A phenylalanine lay on a β-strand amid the largely hydrophobic binding site of the target, an ADP-ribosyl cyclase/cyclic ADP-ribose hydrolase from the flowering plant group Pentapetalae. A series of nanobody (VHH) variants was compared against this surface. All structures were computer models, and all effects on binding were predicted from their interfaces rather than measured.

Target sequence: MATPIETPKASNSSSEFKFNYDIFLSFRGLDTRKKFTDHLYHALNRAGFRTFRDDDEIRRSENINSELQRAIKYSKMSLIVFSEDYASSNACLFEVQTILEHCKKSDHFILPVFYDVDPGRVKEQARDLEKKDSSEKTKGRSAALKEVASMAGMVLQNQEDG

Starting nanobody: QVQLVESGGGMVQPGGSLRLSCAASGFDIRFGILSWVRRAPGKGPEWVSTIIPFIDSTDYADSVKGRFTISRDNAKNTLYLQMNSLKPEDTALYYCAKARPDAGDGSAYWGQGTQVTVSS

Numbering ran sequentially along each chain, without an antibody scheme. The phenylalanine, target F109, initially met binder F31 and I33 of CDR1. In CDR2, binder F54 rested against target I23, F49, M77 and L111, while binder D28 and K98 formed salt bridges with target K76 and D107, respectively. Every swap was made in the best nanobody so far, called the parent.

## Trial 1: P101→N

The CDR3 swap P101→N was predicted to improve binding. Proline had rested on target C103. In a shifted pose, asparagine lay against target D107, H108 and F109 and hydrogen-bonded to D107, including its backbone. These bonds, which proline could not donate, probably outweighed the loss of one between binder Y109 and target D107. The variant became the parent.

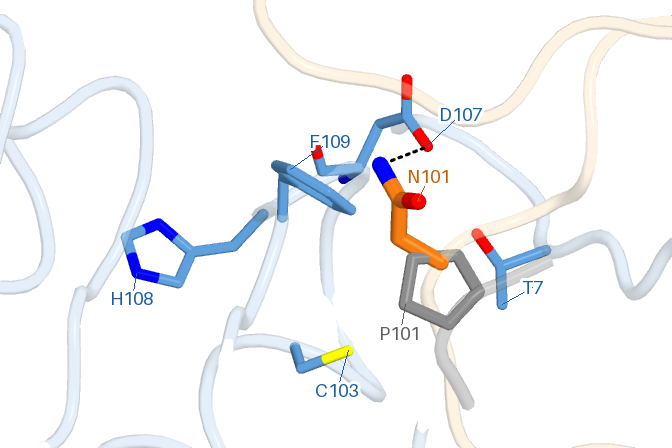
P101→N, with the old side chain gray, the new one orange, and target residues including C103, D107, H108 and F109 blue. Each close-up shows one of several predicted models, with close polar atoms joined by dashes; the text goes by what most predictions agree on, which may be fewer bonds.

## Trial 2: I52→P

I52→P in CDR2 was predicted to be severely damaging. Isoleucine had only grazed target F109 and A152, yet the variant could not be placed reliably. Proline may have distorted the backbone leading into the loop.

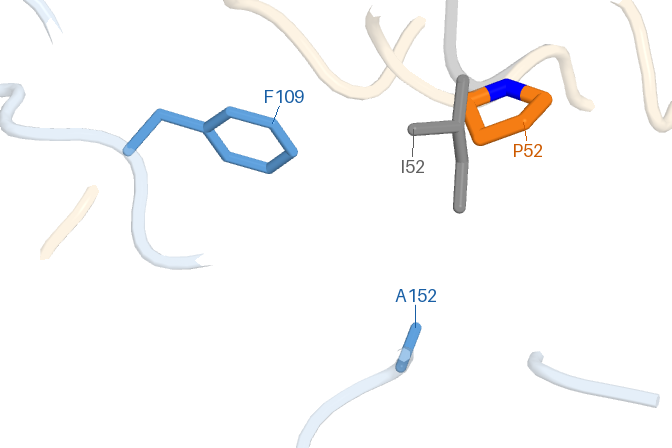
I52→P, laid onto the parent's pose beside target F109 and A152.

## Trial 3: F31→R

With F31→R, the nanobody was predicted to bind far worse. The CDR1 ring had contacted target D22, F49, K76, M77 and F109, whereas arginine gave no dependable pose. A flexible, charged side chain was probably a poor substitute among these partly nonpolar neighbours.

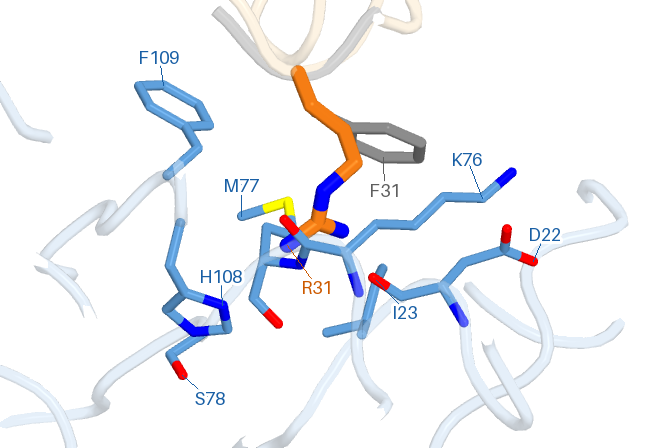
F31→R, overlaid on the parent's pose near target D22, K76, M77 and F109.

## Trial 4: F31→L and N101→R

Together, F31→L and N101→R underperformed badly in silico, and no convincing complex emerged. Leucine preserved hydrophobicity but removed the ring, while arginine replaced the small amide that had bonded to target D107. Either swap, or both, could have been responsible.

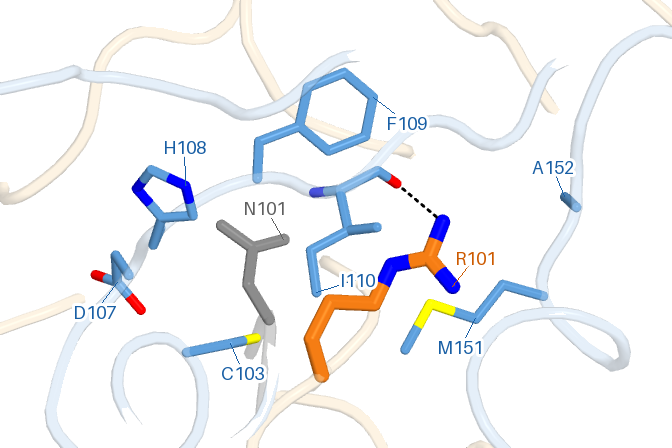
N101→R with target C103, D107, F109, I110 and M151.

## Trial 5: F31→E and F54→L

Pairing F31→E with F54→L was predicted to destabilize the complex greatly. Both rings had touched target F49 and M77, and without them the pose was uncertain. Glutamate may have been costly to bury near acidic target D22, but its effect was not isolated.

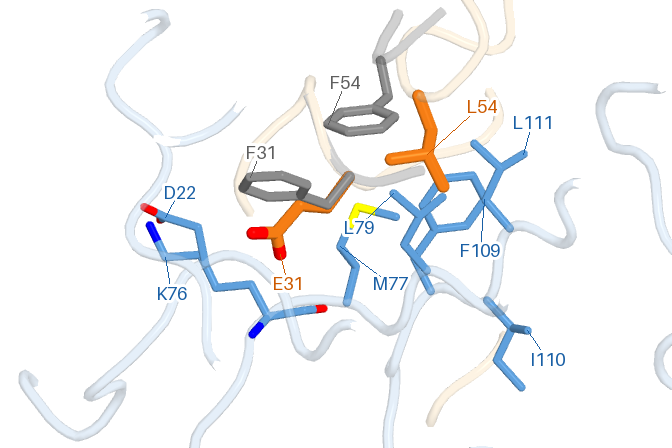
F31→E and F54→L, laid onto the parent's pose with target D22, K76, M77 and L111.

## Trial 6: D59→I

The CDR2 swap D59→I was predicted to impair binding sharply. Aspartate had merely brushed target M1, so its contacts did not explain the decline or the lack of a reliable pose.

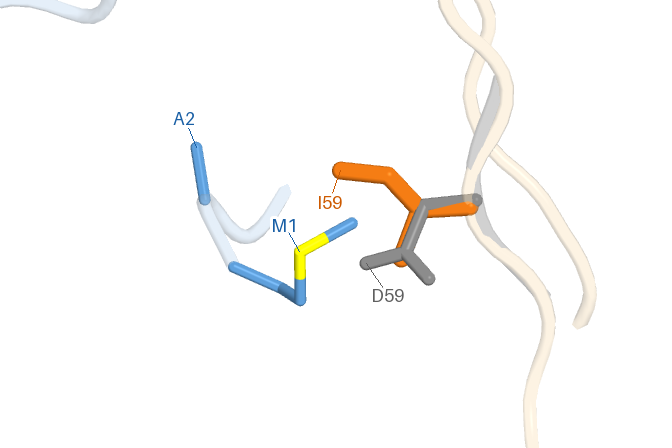
D59→I, superimposed on the parent's pose near target M1 and A2.

## Trial 7: G32→K

G32→K in CDR1 was predicted to be highly damaging. Glycine had made glancing contact with target F109, and the lysine variant found no trustworthy placement. The position between binder F31 and I33 may have needed glycine's small size or backbone freedom.

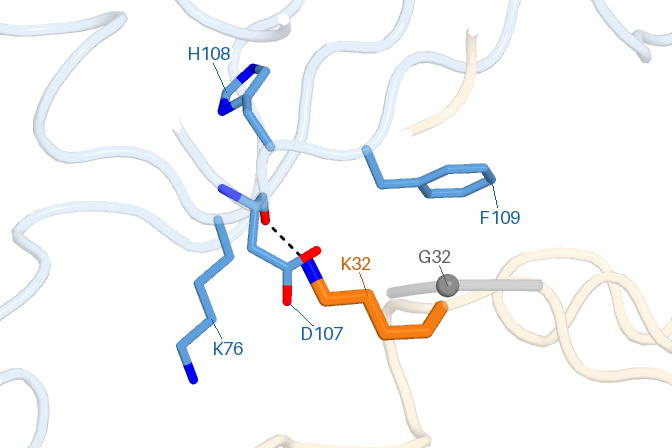
G32→K with target K76, D107, H108 and F109.

## Trial 8: D59→Y

The D59→Y variant underperformed the parent in silico. Aspartate's faint contact with target M1 gave way to no steady contact, although the pose shifted and binder Y109 reached target D107. With isoleucine also disfavoured, aspartate perhaps supported the nanobody's own structure.

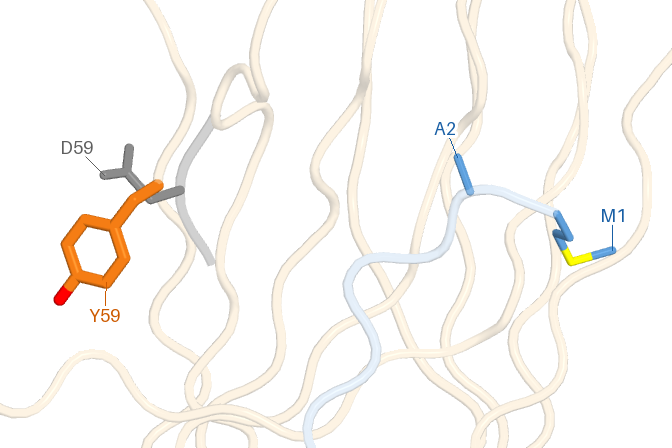
D59→Y with target M1 and A2.

## Trial 9: Y109→G

Binding was predicted to be worse after the CDR3 swap Y109→G. The binder's tyrosine had leaned on target K9, and its removal left the pose unresolved. Lost packing or a looser loop could have contributed.

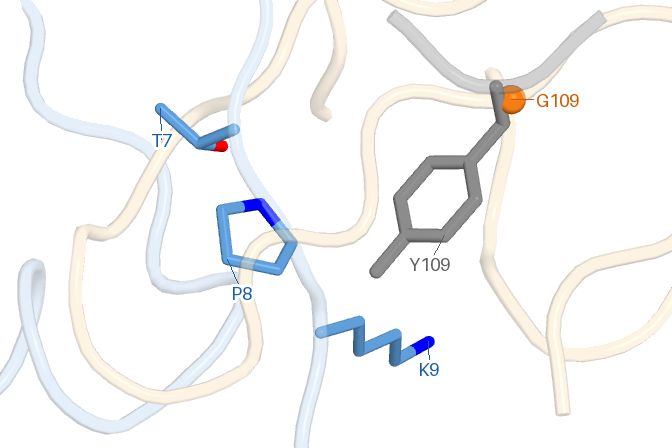
Y109→G, laid onto the parent's pose beside target T7, P8 and K9.

## Trial 10: R100→G and N101→P

R100→G combined with N101→P was predicted to impair binding severely. Arginine had only skimmed target I5, T7 and D107, whereas asparagine had hydrogen-bonded to D107. No credible pose remained. Losing those bonds was one plausible cause, but adjacent glycine and proline could also have reshaped CDR3.

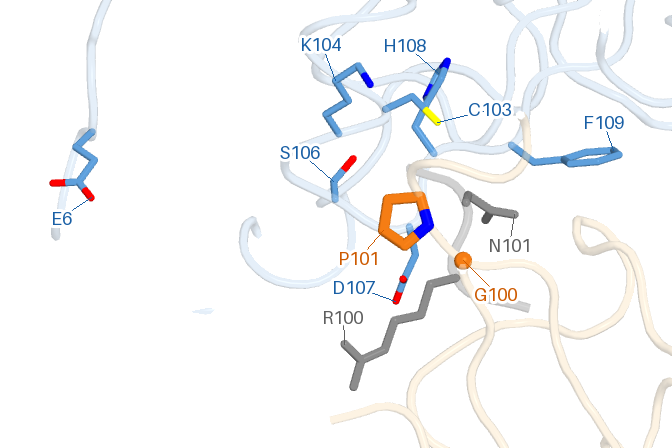
R100→G and N101→P with target C103, D107, H108 and F109.

## Trial 11: A103→G

A103→G in CDR3 was predicted to be tolerated, with essentially no change. Alanine had packed against target E147, while glycine, in a shifted pose, lightly touched target K104 and E147. The methyl group apparently contributed little. The parent was retained, still carrying only P101→N.

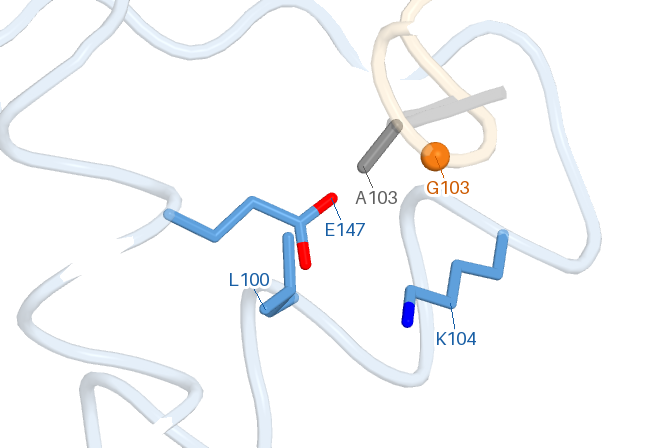
A103→G with target L100, K104 and E147.

## Trial 12: F54→V

F54→V was predicted to be advantageous. Valine kept the ring's contacts with target I23, F49 and M77 but gave up L111. As the pose shifted, binder I52 reached target L111, and binder I33 reached target A152. The salt bridges from binder D28 and K98 disappeared, as did the contact between binder F31 and target F109. The smaller side chain may have let neighbouring hydrophobic residues settle well enough to repay these losses. This variant became the parent.

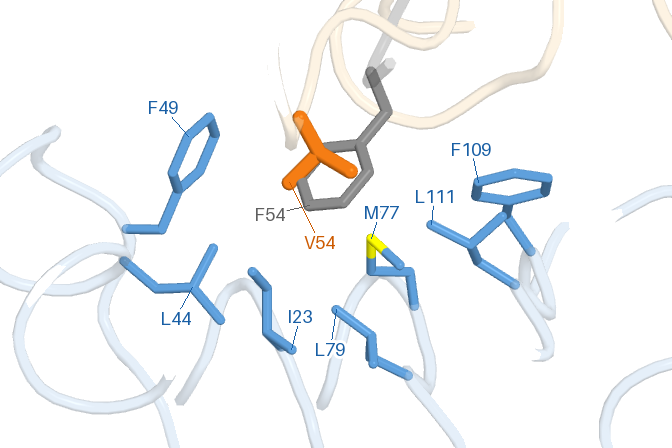
F54→V with target I23, F49, M77 and L111.

## Trial 13: V54→P

V54→P was predicted to destabilize the complex markedly. Proline still met target I23 and F49 but exchanged target M77 for L44. Its ring may have constrained CDR2 in a less suitable shape.

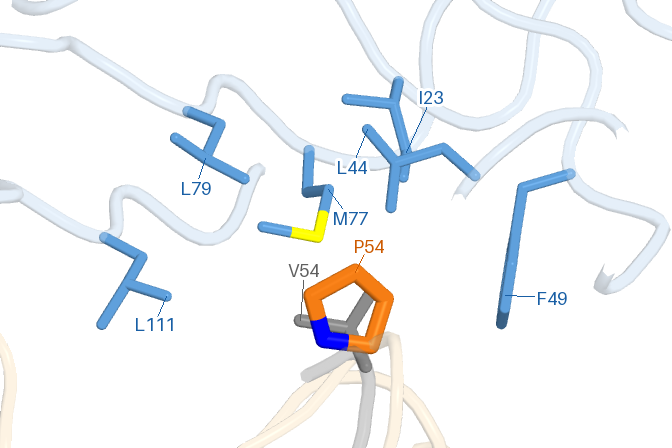
V54→P with target I23, L44, F49 and M77.

## Trial 14: I55→L and S57→T

A variant with the CDR2 swaps I55→L and S57→T outperformed the parent in silico. Isoleucine had contacted target L111 and M154, while serine scarcely reached M154. After a shift in pose, leucine covered target L111, and threonine, with its extra methyl group, packed against target M154. Sharing the nonpolar surface this way may have improved the fit, though neither swap was tested alone. Both were carried forward.

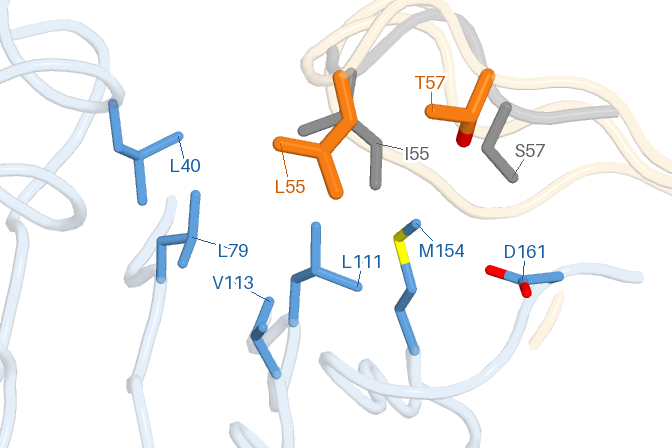
I55→L and S57→T with target L79, L111, V113 and M154.

## Trial 15: I33→A

I33→A in CDR1 was predicted to impair binding. Isoleucine had spanned target F109, L111 and A152, whereas alanine only grazed F109 in an altered pose. A lone methyl group was probably too short to cover this hydrophobic patch.

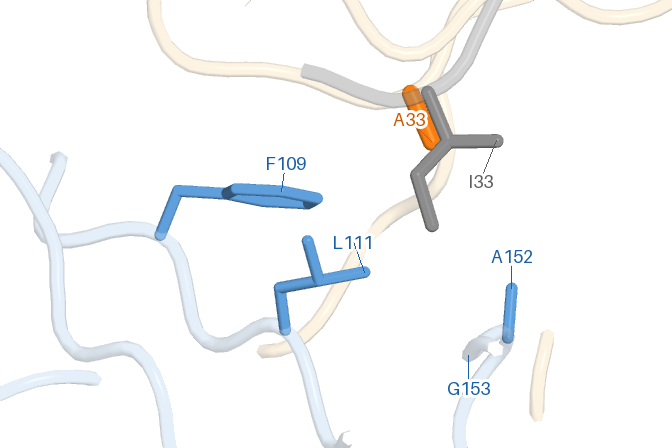
I33→A with target F109, L111, A152 and G153.

## Trial 16: V54→L

The V54→L variant was predicted to bind far worse. Leucine retained target I23, F49 and M77 and added L44 as the pose moved, so lost partners did not explain the result. Because valine had fared better than phenylalanine, proline and leucine, its compact, β-branched shape may have suited the pocket.

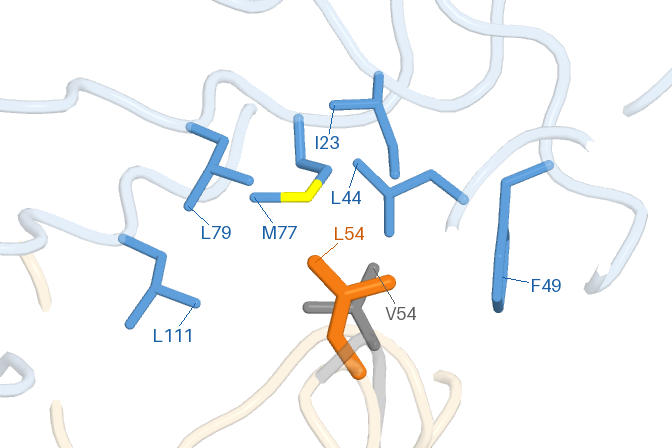
V54→L with target I23, L44, F49 and M77.

## The resulting design

The best design came from trial 14 and carried F54→V, I55→L, S57→T and P101→N. It was predicted to bind far better than the starting nanobody, with a confidently modelled interface.

Final nanobody: QVQLVESGGGMVQPGGSLRLSCAASGFDIRFGILSWVRRAPGKGPEWVSTIIPVLDTTDYADSVKGRFTISRDNAKNTLYLQMNSLKPEDTALYYCAKARNDAGDGSAYWGQGTQVTVSS

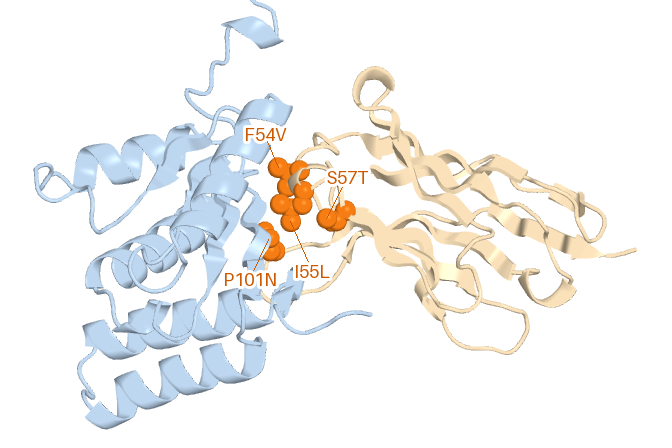
The whole final complex, with the target pale blue, the binder pale orange and side chains differing from the start as orange spheres.

Overall, the predictions favoured closely fitted hydrophobic side chains in CDR1 and CDR2. Binder F31 placed an aromatic ring against target D22, F49, K76 and M77, and binder V54 supplied a compact branch against target I23, F49 and M77. The aliphatic binder residues I33, I52 and L55 converged on target L111, with I33 also covering target F109 and A152, while binder I52 and T57 met target M154.

At binder position 101, the predictions favoured a small side chain able to form hydrogen bonds. In the final model, this asparagine had changed partners, bonding to the backbone of target I110 and packing against target C103, F109, I110 and M151. The initial salt bridges appeared dispensable.

The binder changes predicted to be worth avoiding were charge at 31, lysine in place of G32, proline at 52 or 54, leucine or phenylalanine at 54, truncation of I33 or Y109, and bulky replacements for D59.